Substitutions in a minibinder against a bacterial ACT domain-containing protein

The starting design was a helical minibinder of 68 residues that laid its second and third helices across the strands of its target, a bacterial ACT domain-containing protein.

Target sequence: MEHKFIMTAFGKDRPGIVAEIAGIIYENKCNLEDSNMGRLADEFSLILLLAGSGGDLQDKLSRDCKRLEREKDISVFIRPLDYSRPDTKNGNNIHTIEVEGIDQTGIVYKVAKLLAVLKINIETLTSKKKFSPNSGTAMYAMEITAKVTDMTSMVDLDEKLEQLANELNVDITLK

Starting binder sequence: NKTAEEVLEEILREMGESPLLQLVARKYYQMQRRIGLSDEEMVEFLEDFREHLRPVQAAEEAAAAAHH

Computed backbone of the complex, before any changes:
């Protein structure tokens, strides 16, 4: 039977903290169904919806979360949902990457290669070339939806998309 | 009987000088709304969150006193 949890982590931001949290999720074989991450100055907040199996899952997650709290001086709170819910994986794990900027060779390839390196499956990809009404400059817009179920991949994706946006001088938004 | 919104407002007042804790409380509330919890369930989740925060707040007060 599948069990669901809401996990909240927050505190001082430091390199690798999200990877540590994602490690707990991975080691317990949980699926990340939804996530929200935010930063406020030098602090972070992370709210996750997790799903997993096994009668001892709650105890394992609780022990790992308490260890992380003590070792990293952050707060981690996890709460089981008290009943089964329908699996909504398609809606909760789907993230949108929007790319917009001056049309140039290789945009689709470079974004798709990044996703492949991170082992992220593309669900949909649409793109169009359009022209600025004021200047006639060729503009490019692309929307990718992708299923991201691993928090480590989400952190890596966001950081690498920012690097790629700077390299290509385009706007990339991850939603 | 309090609504989930009323419980959230109480928590936000209690977290008054901690912008991080206010942010976390709001995001926790928003996730609960997004996944479709009932108002009754949300009150339970928010009160559990409030209870979790009591030791965190007490530890911050003790740490501040120890730095003096």

Binder helix 2 ran from target Leu40 and Phe10 past Asn36 to Ile6, while helix 3 covered target Phe77 and Arg79. Binder Arg34 and Asp48 formed salt bridges with target Asp34 and Arg79, respectively. All structures and effects on binding described here came from computation, not experiment. Each mutant was compared with the parent, the best design up to that point.

1. The first mutant changed histidine 52 to phenylalanine, in helix 3, where the histidine had rested on target Phe77. Predicted affinity was much higher than the parent's. Phe52 kept that contact and added target Phe10, Ser75 and Val76, probably because a nonpolar ring suited this largely hydrophobic patch. The mutant became the parent.

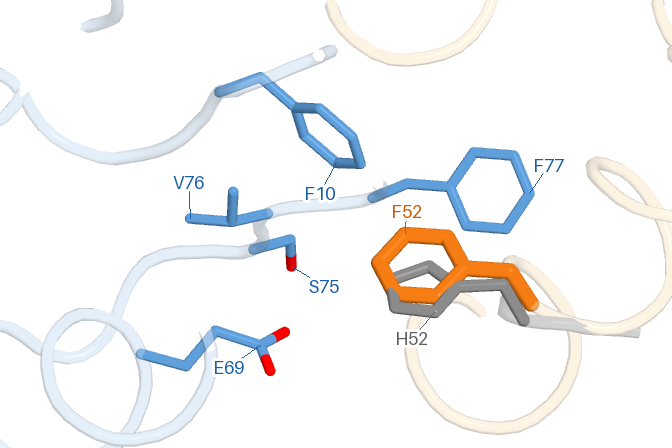
Histidine 52 to phenylalanine near target Phe10, Ser75, Val76 and Phe77, with the old side chain gray, the new one orange and target residues blue. These views use one predicted model apiece and draw its polar contacts as dashes; the text follows the consensus of the predictions, so the two can differ.

2. Helix 2 received valine 24 to isoleucine, lysine 27 to asparagine and methionine 31 to histidine. Val24 had touched target Phe10, Lys27 target Asn36 and Ile47, and Met31 target Ile6, Asp34, Ser35 and Ile47. The model indicated greatly impaired binding and gave no reliable placement. Losing the flexible, nonpolar methionine may have hurt, but no substitution was isolated.

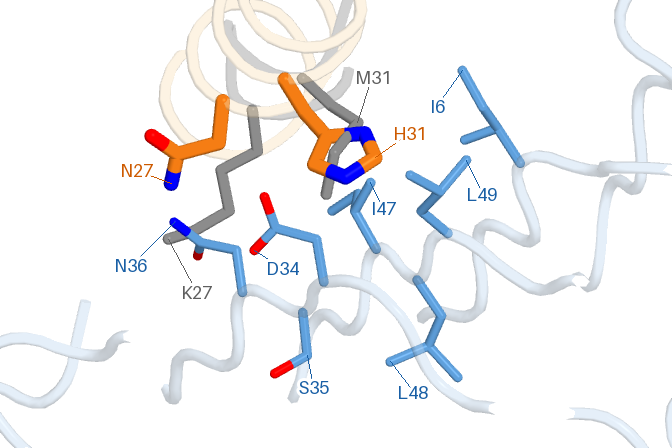
Methionine 31 to histidine and lysine 27 to asparagine, overlaid on the parent's pose near target Ile6, Asn36 and Ile47.

3. Phenylalanine 45 to histidine altered a helix 3 residue lying against target Ile6, Arg79 and Leu81. The binder was predicted to bind less tightly. His45 hydrogen-bonded to target Arg79 and still met Leu81 but lost Ile6, suggesting that in this parent the polar bond did not repay the lost packing.

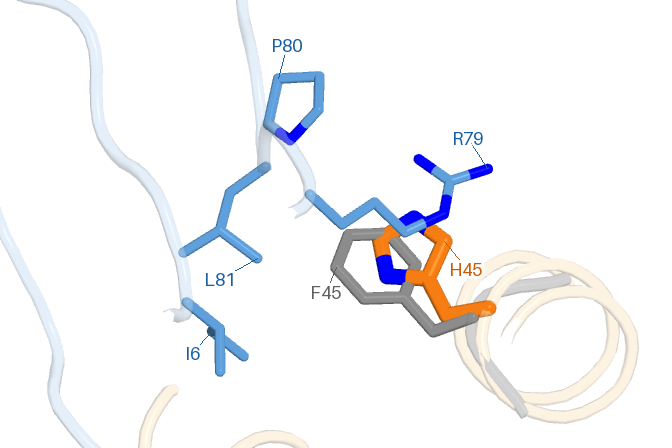
Phenylalanine 45 to histidine near target Ile6, Arg79 and Leu81.

4. This mutant combined lysine 27 to glutamate, methionine 31 to threonine and glutamate 44 to lysine. Lys27 had hydrogen-bonded to target Asn36, Met31 had spanned target Ile6 to Ile47, and Glu44 had paired with target Arg79. The computed effect on binding was strongly unfavorable. The binder shifted, Glu27 and Thr31 reached only target Ile47, and Lys44 sat near target Arg79. Lost packing and charge repulsion may both have contributed.

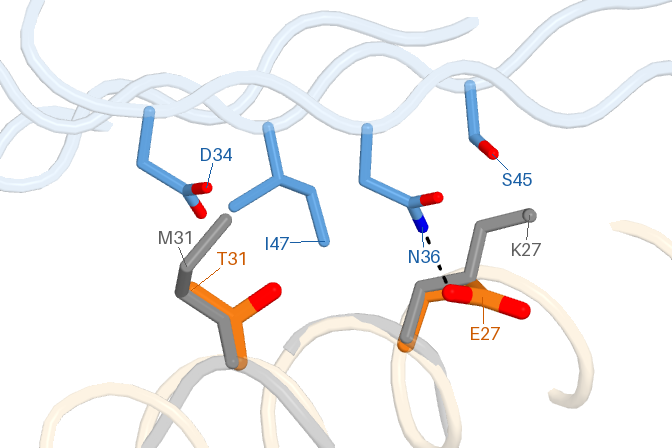
Lysine 27 to glutamate and methionine 31 to threonine near target Asn36 and Ile47, with the parent overlaid on the new pose.

5. Helix 3 received phenylalanine 45 to tryptophan, aspartate 48 to tyrosine and phenylalanine 52 to methionine. Phe45 had covered target Ile6, Arg79 and Leu81, Asp48 had paired with target Arg79, and Phe52 had filled the patch around target Phe77. Predicted affinity was far lower, and no trustworthy complex emerged. Crowding, the missing charge or the missing ring at 52 could each have mattered.

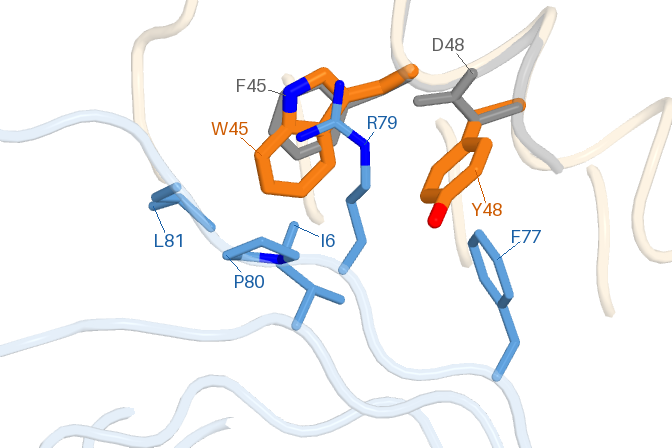
Phenylalanine 45 to tryptophan and aspartate 48 to tyrosine, overlaid on the parent's pose near target Ile6, Phe77 and Arg79.

6. Leucine 20 to glutamate and leucine 21 to valine changed the start of helix 2. Both leucines had touched target Phe10, and Leu20 also met target Gly11 and Glu43. Modelled binding was severely impaired, leaving the binder's position uncertain. Plausibly, Glu20 repelled target Glu43 while the shorter valine covered less of Phe10.

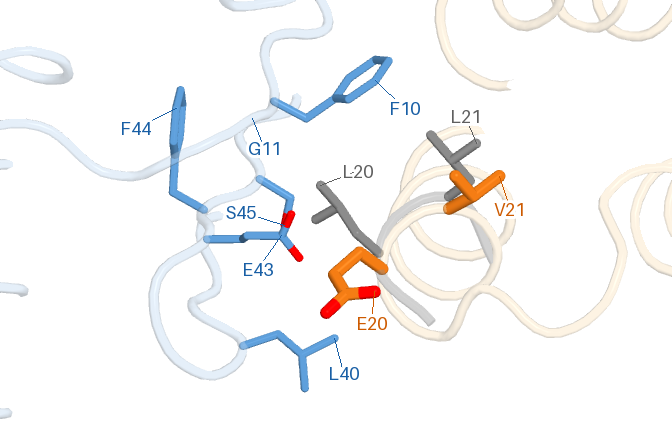
Leucine 20 to glutamate and leucine 21 to valine, overlaid on the parent's pose near target Phe10, Gly11 and Glu43.

7. Next came leucine 23 to methionine, lysine 27 to glycine and glutamate 44 to aspartate. Leu23 had grazed target Leu40 and Ser45, Lys27 had contacted target Asn36 and Ile47, and Glu44 had paired with target Arg79. The binder was expected to bind more tightly. Met23 lay against target Gly38, Arg39, Leu40 and Phe44, while Gly27 and Asp44 made little contact and binder Gln30 took over hydrogen bonding to target Asn36. Methionine's reach may have helped, though it was never tested alone. All three substitutions were carried forward.

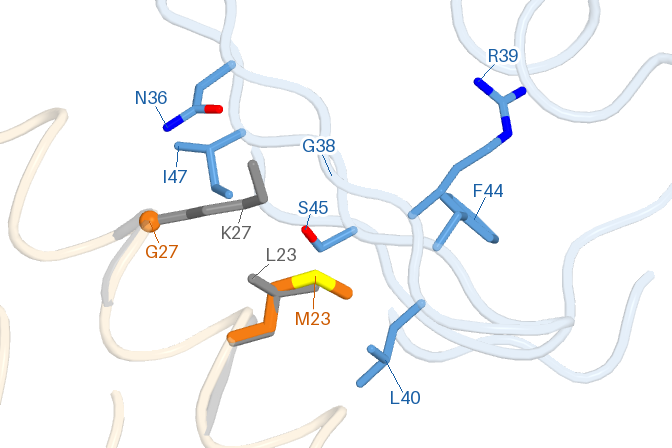
Leucine 23 to methionine and lysine 27 to glycine near target Asn36, Gly38, Arg39, Leu40 and Phe44, with the parent overlaid on the new pose.

8. Glutamate 51 to alanine replaced a helix 3 residue with no lasting target contact. The predicted effect was neutral. Ala51 also stayed clear of the target, which probably explained the tolerance. The parent was retained.

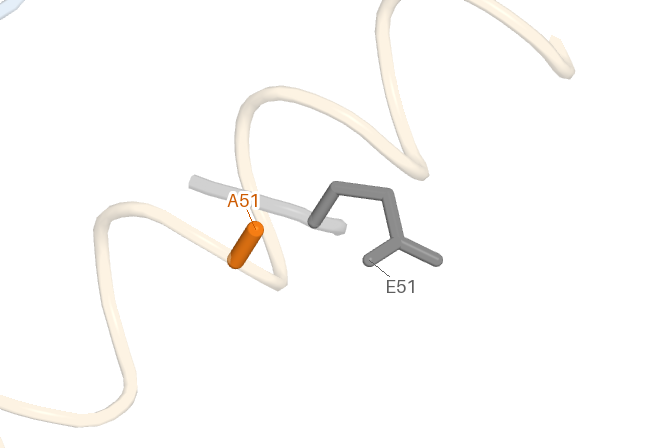
Glutamate 51 to alanine, with no target residue close enough to draw.

9. Tyrosine 28 to arginine changed a helix 2 residue that sat on target Ile6 and Phe77. Predicted affinity fell sharply, and the model could not settle on a binding position. This single substitution suggested that the nonpolar patch needed the ring, or could not accommodate a charge.

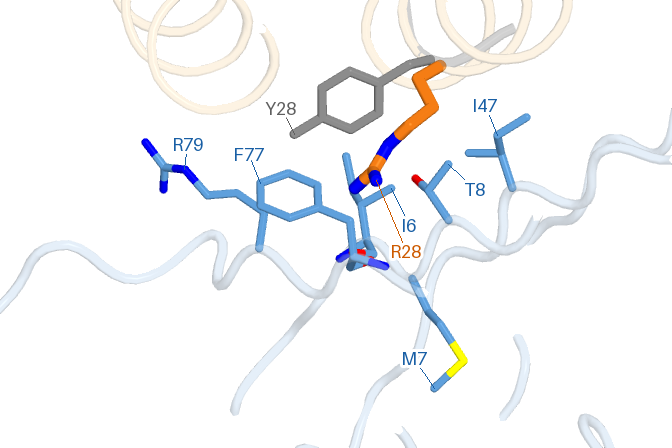
Tyrosine 28 to arginine, overlaid on the parent's pose near target Ile6, Phe77 and Arg79.

10. This mutant joined leucine 20 to methionine, leucine 21 to glutamate and phenylalanine 49 to glutamate. The leucines had covered target Phe10, and Phe49 had touched target Phe77. The model reported heavily impaired binding, without a dependable arrangement. Burying two carboxylates against aromatic rings would be costly, although the individual effects were unresolved.

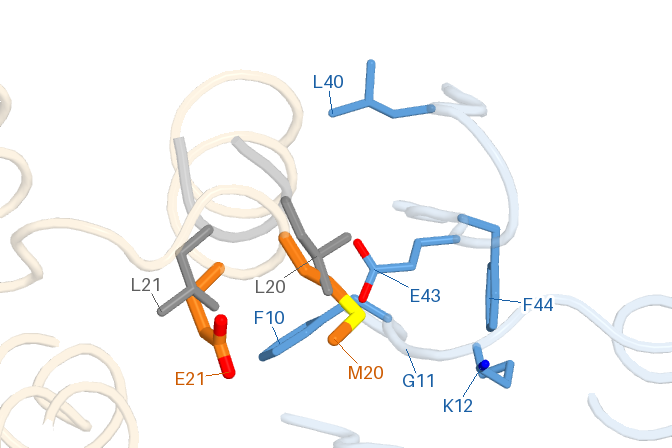
Leucine 20 to methionine and leucine 21 to glutamate, overlaid on the parent's pose near target Phe10 and Glu43.

11. Phenylalanine 49 to leucine changed the same helix 3 contact with target Phe77. The binder was predicted to bind about as tightly as the parent. Leu49 still met target Phe77, so a nonpolar side chain seemed sufficient without a ring. The parent stayed.

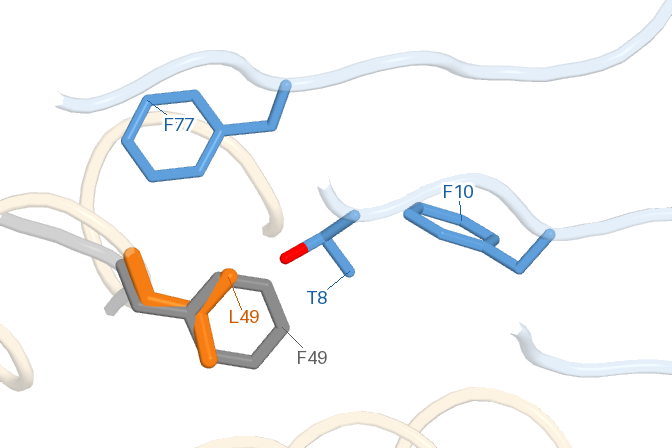
Phenylalanine 49 to leucine near target Thr8, Phe10 and Phe77.

12. Phenylalanine 45 to glycine accompanied phenylalanine 52 to methionine. The first ring had touched target Ile6, Arg79 and Leu81, and the second target Phe10, Ser75, Val76 and Phe77. The computed verdict was strongly unfavorable. Gly45 only brushed target Arg79, Met52 kept only target Phe77, and the binder shifted, with Met31 and Ile35 leaving target Ile6. Removing both rings probably left too little packing to seat the helices.

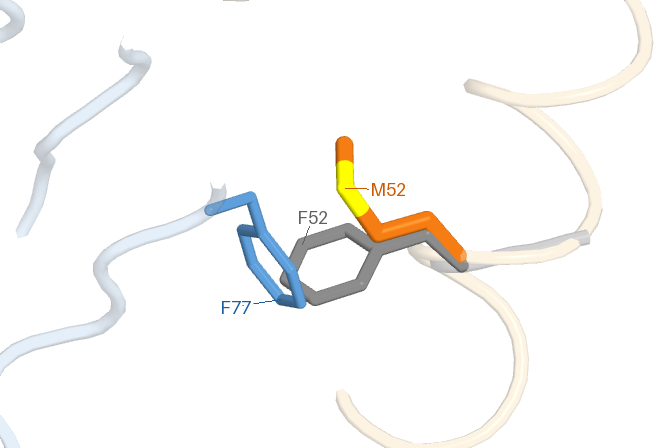
Phenylalanine 52 to methionine near target Phe77, with the parent overlaid on the new pose.

13. Valine 56 to asparagine altered a helix 3 residue that skimmed target Phe10 and Ser75. Predicted affinity was similar to the parent's. Asn56 made no persistent contact, and there had apparently been little to lose. The substitution was not kept.

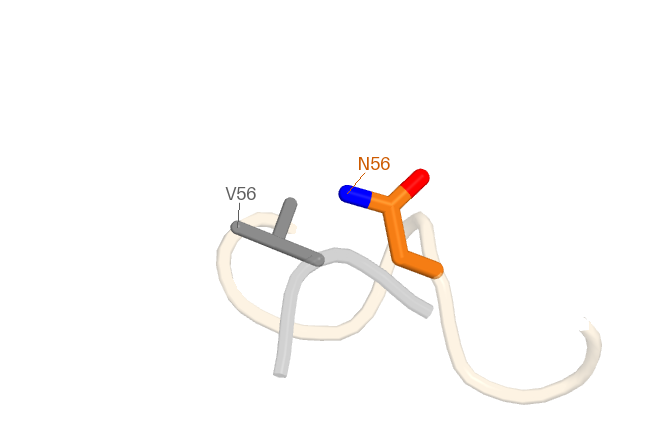
Valine 56 to asparagine, with the parent overlaid on the new pose and no target residue close enough to draw.

14. This mutant carried leucine 20 to methionine, aspartate 44 to proline and aspartate 48 to serine. Leu20 had met target Phe10, Gly11 and Glu43, Asp44 had grazed target Arg79, and Asp48 had formed a salt bridge with it. Modelled binding was greatly impaired. Met20 preserved the leucine's contacts, but the salt bridge vanished and binder Ile35 and Phe45 lost target Ile6. The missing charge and a helix strained by proline were both plausible causes.

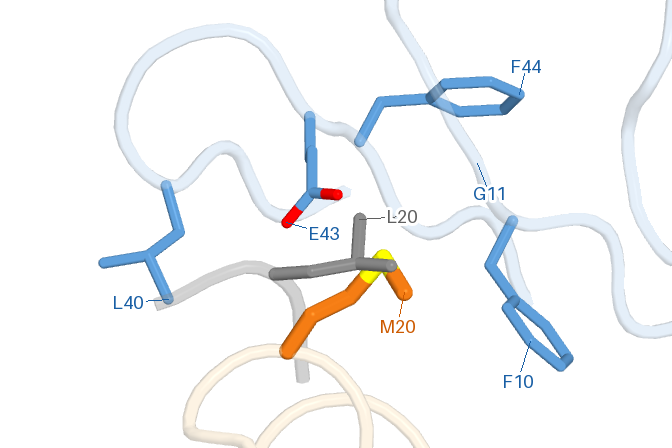
Leucine 20 to methionine near target Phe10, Gly11 and Glu43.

15. Phenylalanine 45 to histidine was tried in the current parent, where the ring still touched target Ile6, Arg79 and Leu81. The binder was predicted to bind about as tightly as before. His45 again lacked target Ile6, but binder Phe49 gained target Thr8 and Phe10, and the binder's Asp44 backbone hydrogen-bonded to target Arg79. These gains may have offset the loss, so histidine's cost seemed to depend on its surroundings. Phe45 was retained.

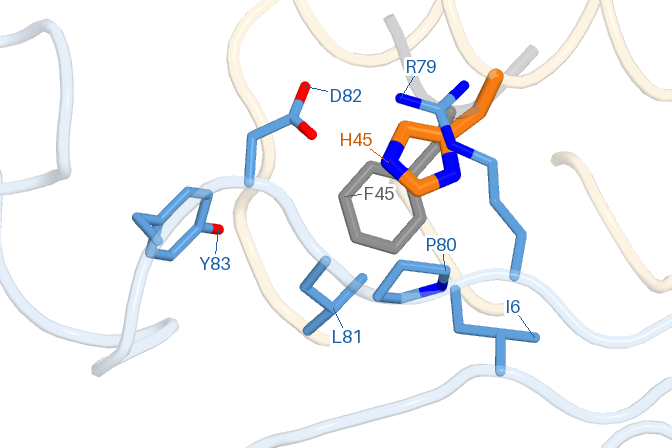
Phenylalanine 45 to histidine near target Ile6, Arg79, Pro80 and Leu81.

16. Glutamine 32 to isoleucine, in helix 2, was paired with phenylalanine 49 to leucine. Gln32 had lightly touched target Ile6, and Phe49 had rested on target Phe77. The predicted effect on binding was favorable. Both new residues made the same contacts as the old, while binder Met23 gained target Ser45 and binder Val56 gained target Phe10. Since Leu49 alone had been neutral, Ile32 or the pairing probably helped, though the contacts did not clearly explain how. Both substitutions were kept.

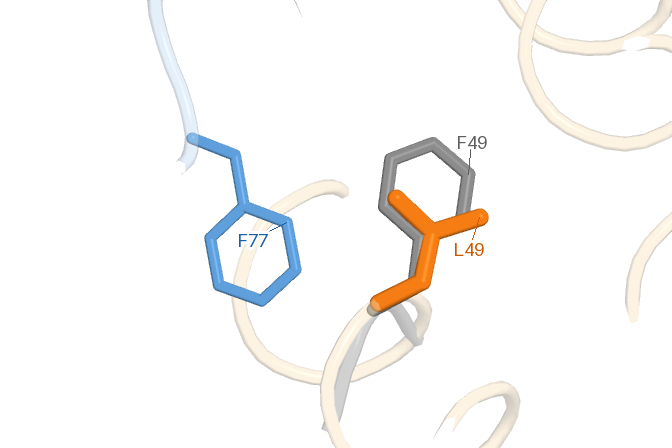
Phenylalanine 49 to leucine near target Phe77, with the parent overlaid on the new pose.

Mutant 16 was the best design overall, with a confidently modelled interface and far better predicted binding than the start. It carried the new residues Met23, Gly27, Ile32, Asp44, Leu49 and Phe52.

Final binder sequence: NKTAEEVLEEILREMGESPLLQMVARGYYQMIRRIGLSDEEMVDFLEDLREFLRPVQAAEEAAAAAHH

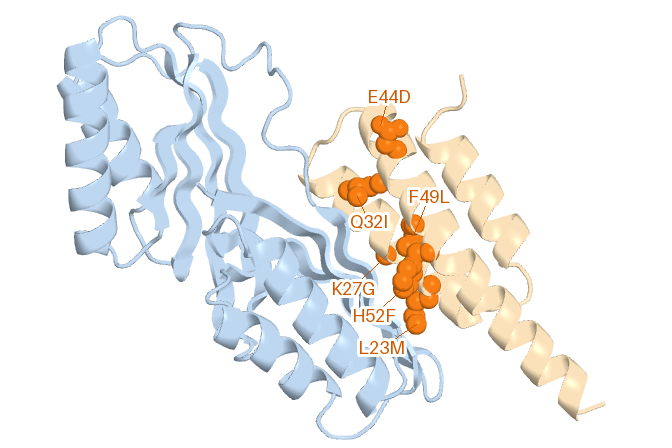
The final complex, with the target pale blue, the binder pale orange and side chains that differ from the start as orange spheres.

The predictions favored nonpolar cover over target Phe10, Phe77 and Ile6. The clearest evidence, from single substitutions, supported phenylalanine at binder position 52 and tyrosine over arginine at 28. Position 49 accepted leucine or phenylalanine, and phenylalanine was the safer choice at 45. Less directly, the predictions favored nonpolar residues at binder positions 20, 21, 24 and 31, methionine at 23 reaching toward target Leu40, isoleucine at 32, and aspartate at 48 facing target Arg79. Positions 51 and 56 tolerated the changes tried. The designs that fared worst in prediction had put charges against the target's aromatic rings, removed both rings at 45 and 52, shortened Met31, or given up the Asp48 salt bridge, usually alongside other changes.